Q: What are the target and the starting design, and how do they sit together?

A: The target is a bacterial methyl-accepting chemotaxis sensory transducer, or possibly one domain of it. The binder is a 67-residue minibinder with no reliably predicted position on it. All structures and binding effects here come from computation and are not experimental observations.

Q: The target sequence is: MEVTGEIKFTLLSQTDTEVTAEMPVQKGILNPFGIVHAGAMLWFADVAASVLVIGKTMPTEGMQGFPLAINLNANFTGNNKTGKFLAKSEFIKKGKTVSVVRTQVTDTDGKIIADVTTNHLLSS

The starting binder is: GEREDLFKIARYAKENAKDPKAFEKIKKLLEDFLKKYGFSVDLSGASNMDMIFANMRALYFLIASRQ

In silico complex, binder last:
Amino acid sequence: MEVTGEIKFTLLSQTDTEVTAEMPVQKGILNPFGIVHAGAMLWFADVAASVLVIGKTMPTEGMQGFPLAINLNANFTGNNKTGKFLAKSEFIKKGKTVSVVRTQVTDTDGKIIADVTTNHLLSS
Amino acid sequence: GEREDLFKIARYAKENAKDPKAFEKIKKLLEDFLKKYGFSVDLSGASNMDMIFANMRALYFLIASRQ
């Protein structure tokens, strides 16, 4: 999926242990049947998880230690044609070298859309 | 390019993070960056520098993932 100016998302909060974000249903992420692409859900979850793992590291001088997603597992349990999606990313394991993050994507009513686990290797 | 421009904004923001007069300028620089490169990240809810930095980290991830 190509990221363009037509893809909108919002970071809602970030703590040391959690990131929340939202992404409205929008034309850039719909398939021809008006259903959000599974790839867009993975992308959204990956963004939220990566922000959590980066933590408070500043994106300067190439961001030494930018986490590399080395594994991703996803269960897609729903989809919506309208509204917005909420992502909540939290550490399953916050390691010095590898972090494991769970990201649950829901709609605004709490319907589970995707449950995504990512493994992140901190680069040196 | 996108990466270089984001790094310039991030450096300025890091150097001026404690200056209350710089917050709106940094937010404006980032808004101009989004418009120049076609990102639709919504910064209206970013009420402090911590959230500004969080948005820059997300943008860096988005730029890096295009590689």

Each candidate mutates the parent, meaning the best binder so far. Is D42Q+A54G+M56I+L62Y likely to gain or lose affinity?

A: It is predicted to lose affinity. One mutation lies in a binder loop and three in helix 3. Glycine may loosen that helix, but neither design docks convincingly, so contacts cannot identify a cause.

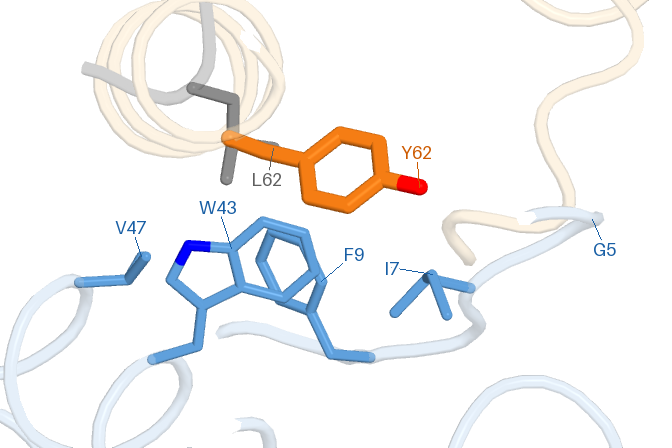
Binder mutation L62Y, old side chain gray and new orange, with target F9, W43 and V47 in blue. Here and below, any dashes link polar atoms that lie close in one sampled model; the discussion ignores those that don't recur across predictions.

Q: How does R57Q compare with the parent?

A: Its predicted affinity falls short. Binder helix 3 trades a long, positive side chain for a shorter, neutral one. Reach or charge may matter, though there is no dependable pose to show how.

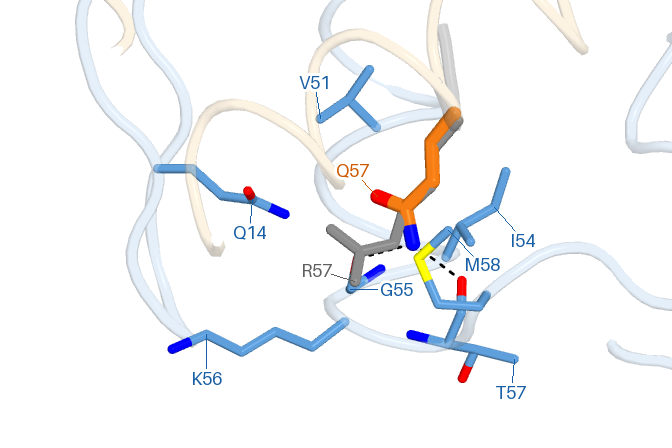
Binder mutation R57Q with target Q14, V51 and I54 through M58.

Q: Would F7Y+R11K+F53Y+R57Q bind less well?

A: Yes, it is expected to. R57Q returns alongside conservative changes in binder helices 1 and 3, which fail to rescue it. The placement stays uncertain, leaving the loss unexplained.

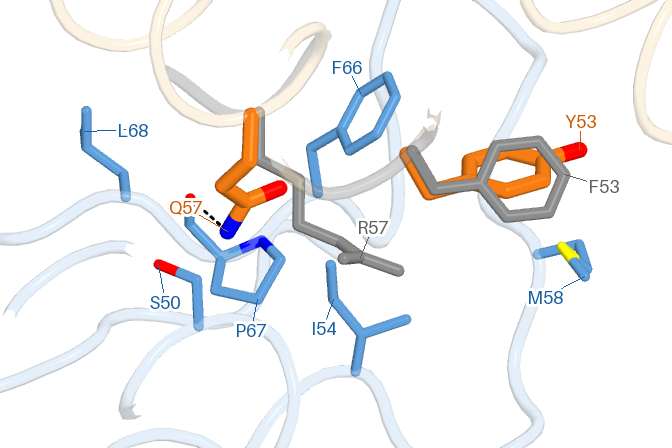
Binder mutations F53Y+R57Q with target I54, M58 and F66, the old binder overlaid on the new pose.

Q: Would S40G compromise the binder's hold?

A: No, the predicted hold tightens greatly, and this candidate becomes the parent. A defined pose appears, with binder loop residue G40 making backbone-to-backbone hydrogen bonds to target G5 and F9. Glycine allows backbone angles that other residues resist, which may let the loop lie against this stretch of target.

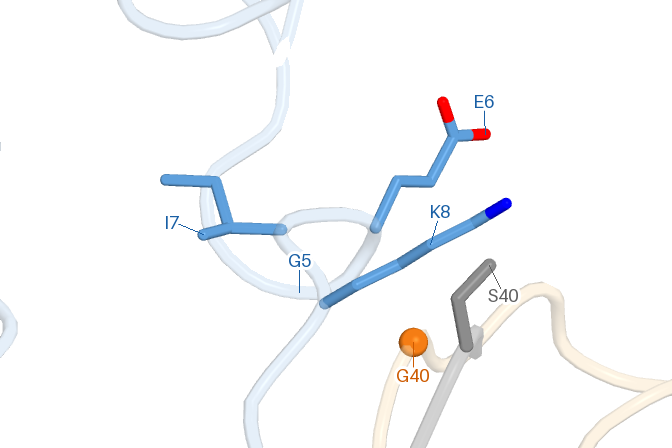
Binder mutation S40G with target G5, E6, I7 and K8.

Q: Is L62Q a help, a hindrance or neither?

A: A major hindrance to predicted binding. In the parent, L62 on helix 3 rests against target F9 and W43; with glutamine, the pose becomes unreliable. This parent seems to depend on a nonpolar contact with those aromatic rings.

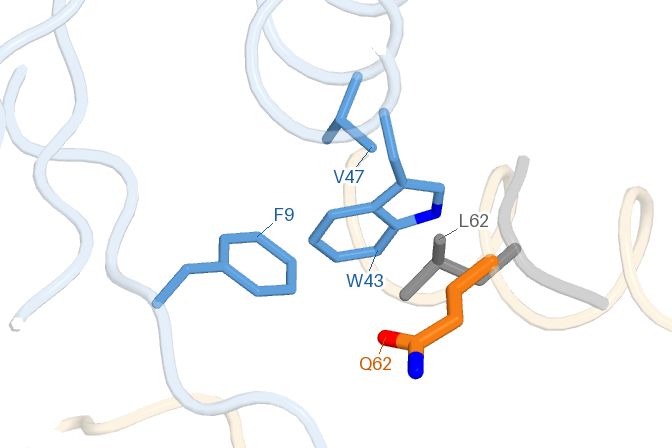
Binder mutation L62Q with target F9, W43 and V47.

Q: Where does F39Q+L62W land relative to the parent?

A: Below it in predicted affinity. Binder W62 keeps target F9 and W43 and reaches V3 and I7, while helix 3 gains other contacts. However, loop position 39 goes from resting on target G5 to grazing I7, and binder G40 loses its hydrogen bond to G5. The disturbed loop may outweigh the added packing.

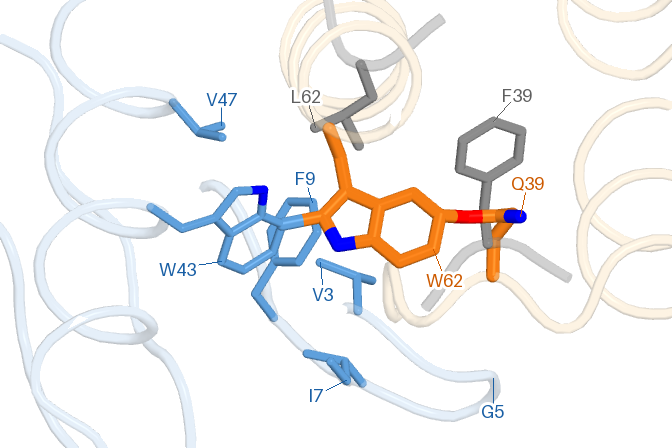
Binder mutations F39Q+L62W with target V3, G5, I7, F9 and W43.

Q: Is K14Y+V41I+M51L+R57S likely to gain or lose affinity?

A: It is predicted to lose a great deal, and no clear pose remains. The parent's K14 forms a salt bridge with target E61, and its R57 hydrogen-bonds to the target backbone at G55, K56 and T57. Tyrosine lacks the charge and serine the reach to reproduce these. Binder V41 and M51 also touch the target, at F9 and L11 through S13 respectively, so no single mutation can be blamed.

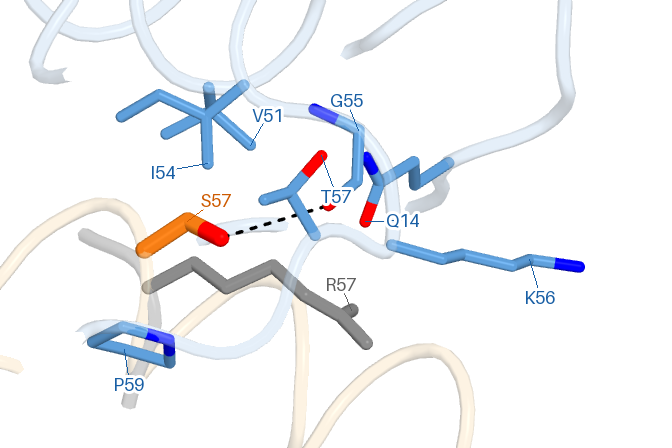
Binder mutation R57S with target I54, G55, K56 and T57.

Q: How does F7L+R11Y+G40R+A64G compare with the parent?

A: It falls short in modelled binding. Binder R40 lies against target E6 and K8 and hydrogen-bonds to Q26, but glycine's backbone bonds are gone. Binder G64 only brushes target F66, where alanine packs, while L7 and Y11 on helix 1 both meet target T60. The new contacts apparently do not repay the losses.

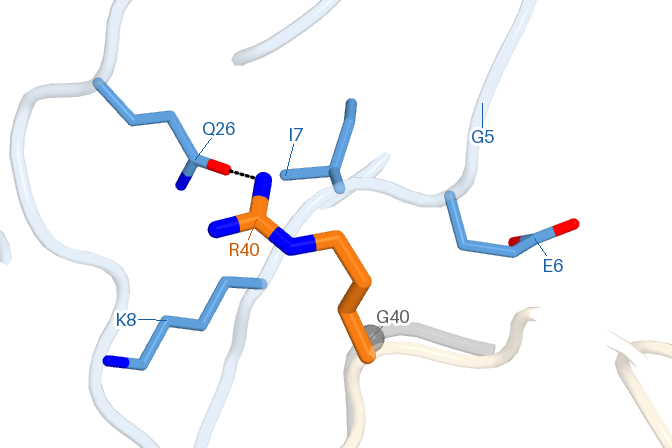
Binder mutation G40R with target E6, K8 and Q26.

Q: Would F7L alone bind less well?

A: No, about as well by prediction, and the parent stays. Binder F7 covers target P59 and T60, whereas leucine meets only P59. A smaller hydrophobic group seems sufficient, suggesting that the previous loss involves the other mutations.

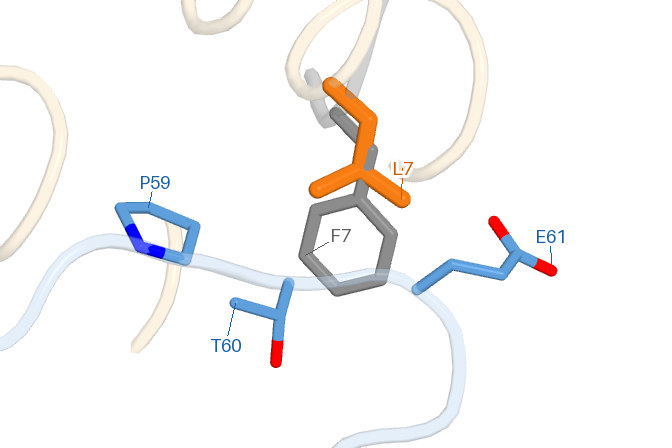
Binder mutation F7L with target P59, T60 and E61.

Q: Would F53K+A54E compromise the hold?

A: Yes, severely, according to the prediction. In the parent's helix 3, F53 leans on target M58, and A54 sits just within reach of target L11, Q14 and V51. The candidate has no settled placement, plausibly because two long, charged side chains suit this largely nonpolar surface poorly.

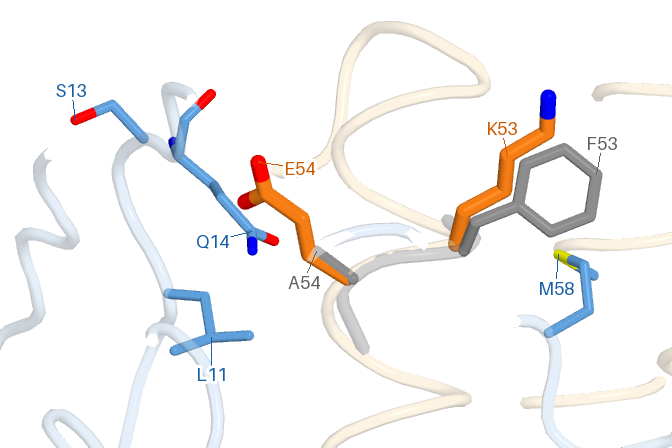
Binder mutations F53K+A54E, overlaid on the earlier pose, with target L11, Q14 and M58.

Q: What is the verdict on V41I+Y60F?

A: A help to predicted binding, and both mutations carry forward. Binder I41 keeps the loop's contact with target F9 using a slightly larger side chain. Binder F60, lacking tyrosine's hydroxyl, retains target P59 and F66 and swaps M63 for M58, which binder M56 and R57 now also touch. Closer hydrophobic packing may explain the gain, though neither mutation is isolated.

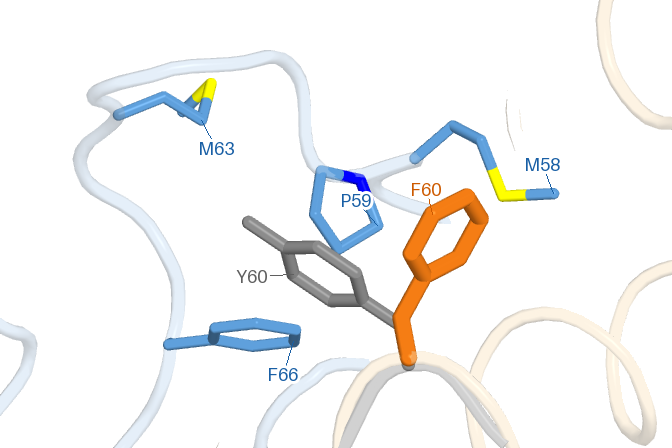
Binder mutation Y60F with target M58, P59, M63 and F66.

Q: Where does D42Y land?

A: Below the new parent in computed affinity. This binder loop position keeps its backbone bond to target F9 and adds packing against K8, so the contacts do not explain the drop. Aspartate's negative charge may be useful near that lysine.

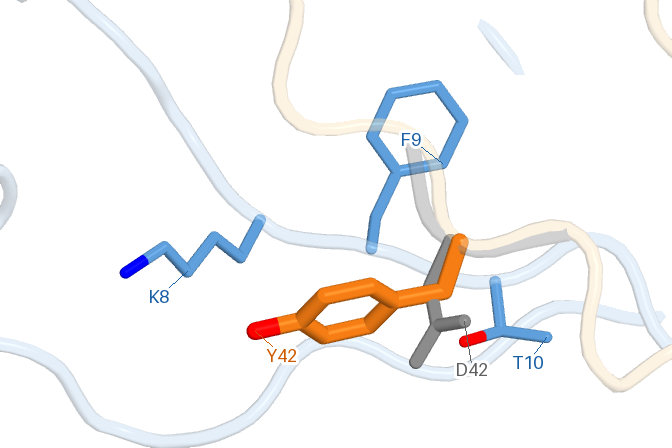
Binder mutation D42Y with target K8, F9 and T10.

Q: Is F39M+L62Q likely to gain or lose affinity?

A: A large loss is predicted. Binder Q62 still meets target F9 and W43, but offers them a polar amide. Target G5 loses both its packing with binder position 39 and its bond to G40. Binder F7 also leaves target P59, and a new contact between binder D42 and target T10 seems little compensation.

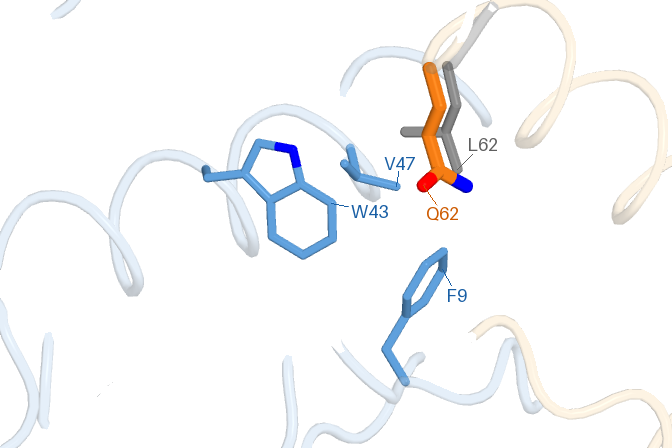
Binder mutation L62Q with target F9, W43 and V47.

Q: How does F61V+L62Q+A64M+S65Q compare with the parent?

A: It outperforms the parent in predicted affinity, and all four helix 3 mutations carry forward. Binder Q65 hydrogen-bonds to target W43 and D46, where serine makes no lasting contact. Binder V61 keeps target V47 and S50 and adds F66, which position 64 continues to touch. Binder Q62 retains only target W43.

Elsewhere, binder D42 and N55 gain hydrogen bonds to target T10 and L11, binder M51 shifts from target L11 to L12, and the contacts with target G5 disappear. L62Q is very costly alone in an earlier parent, so its new neighbors probably change what that position needs.

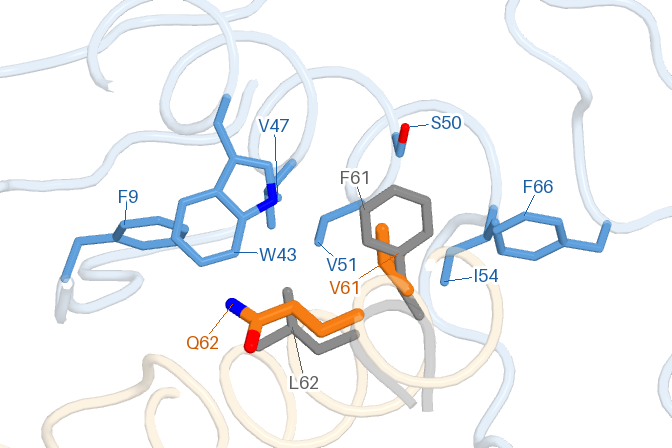
Binder mutations F61V+L62Q with target W43, V47, S50 and F66.

Q: Would A58P+F60R+V61M+M64Q bind less well?

A: Yes, far less well in the model. Binder P58 adds target F9 and V51 to alanine's contact with L11, but proline tends to distort a helix. Binder R60 gives up target P59 and F66 while bonding to the backbone of target Q64. Binder M61 loses target V47 and S50, binder Q64 scarcely reaches target F66, and binder Q65 loses both hydrogen bonds. Helix strain and poorer hydrophobic packing could both contribute.

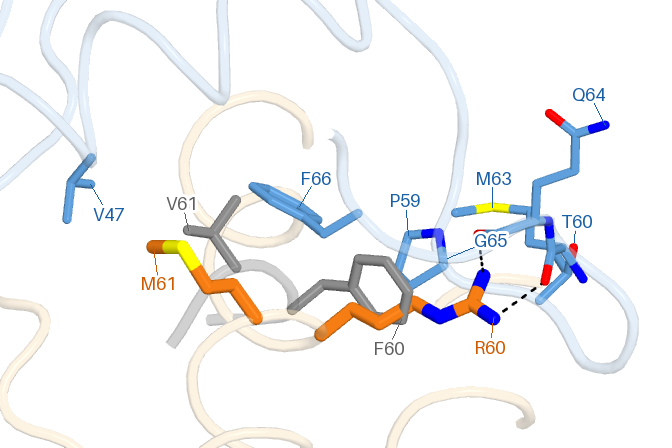
Binder mutations F60R+V61M with target V47, P59, M63, Q64 and F66.

Q: Would R57H compromise the hold?

A: Probably not; the predicted hold is about the same, and the parent keeps arginine. Histidine preserves the hydrogen bond to target Q14 and packing on V51 and K56, but trades I54 for M58 and drops the backbone bonds to G55 and K56. Binder M64 gains target M63, while binder F7 loses target E61. Those backbone bonds appear replaceable in this setting.

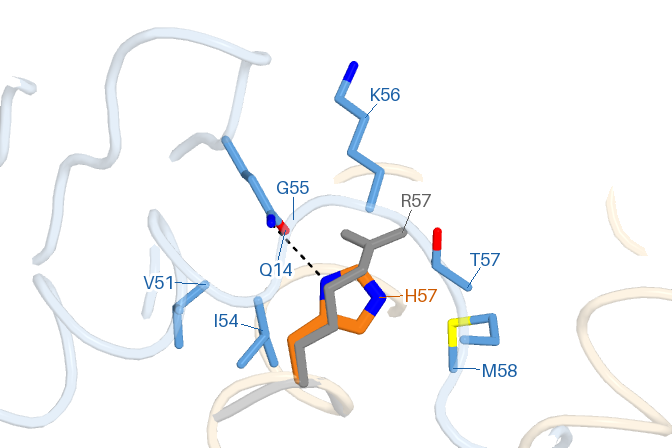
Binder mutation R57H with target Q14, V51, K56 and M58.

Q: Is A54P+N55F+R57Y+Q62V a help, a hindrance or neither?

A: A severe hindrance to predicted binding, with no trustworthy pose left. In the parent, A54 and N55 sit against target L11, N55 bonds to its backbone, R57 bonds to target Q14, and Q62 touches target W43. Proline may disrupt helix 3, and phenylalanine cannot supply asparagine's hydrogen bond, but the four effects cannot be separated.

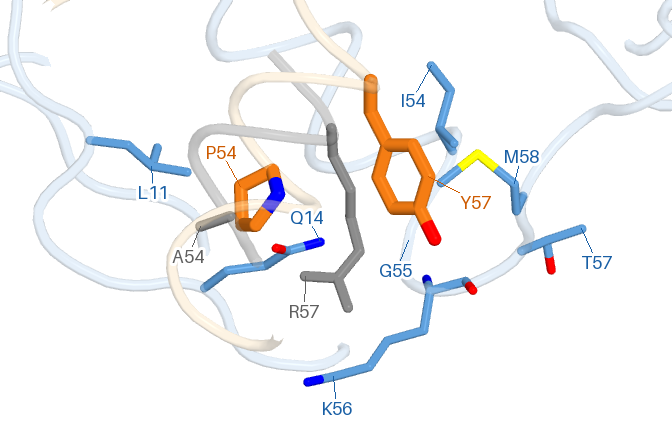
Binder mutations A54P+R57Y with target L11, Q14 and I54 through M58.

Q: Which design is best overall?

A: The one carrying S40G+V41I+Y60F+F61V+L62Q+A64M+S65Q. It has a confidently modelled interface and is predicted to bind far better than the start.

Its sequence is: GEREDLFKIARYAKENAKDPKAFEKIKKLLEDFLKKYGFGIDLSGASNMDMIFANMRALFVQIMQRQ

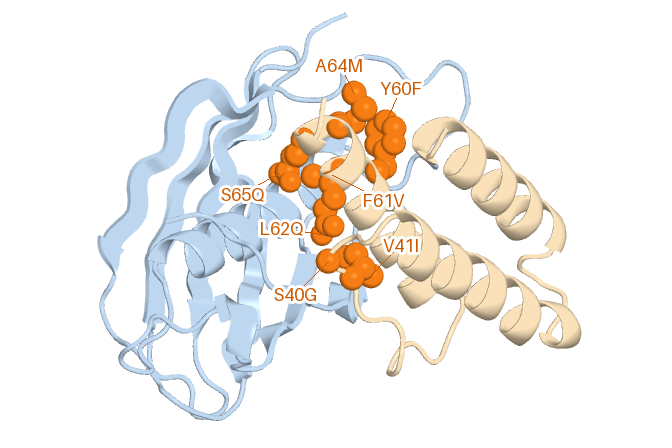
The whole final complex, target pale blue and binder pale orange, with side chains that differ from the start as orange spheres.

Q: What does this target want from a binder?

A: The predictions favor a binder loop that pairs with the target backbone around F9, with glycine at 40, a branched hydrophobic residue at 41 and aspartate over tyrosine at 42. On helix 1, either phenylalanine or leucine at 7 can cover target P59.

Helix 3 carries most of the interface. The favored design places nonpolar F53, M56, F60, V61 and M64 against the target surface formed by V47, M58, P59, M63 and F66. Its small A54 and A58 sit against target L11. Its polar residues have specific partners: N55 meets the backbone of target L11, arginine or histidine at 57 meets target Q14, and Q65 meets target W43 and D46.

The predictions disfavor glutamine at binder position 57, along with combinations that put proline in helix 3 or charges at 53, 54 or 60. At binder position 62 they favor leucine, accepting glutamine only alongside the changes at 61, 64 and 65, so that end of the helix is best designed as a unit.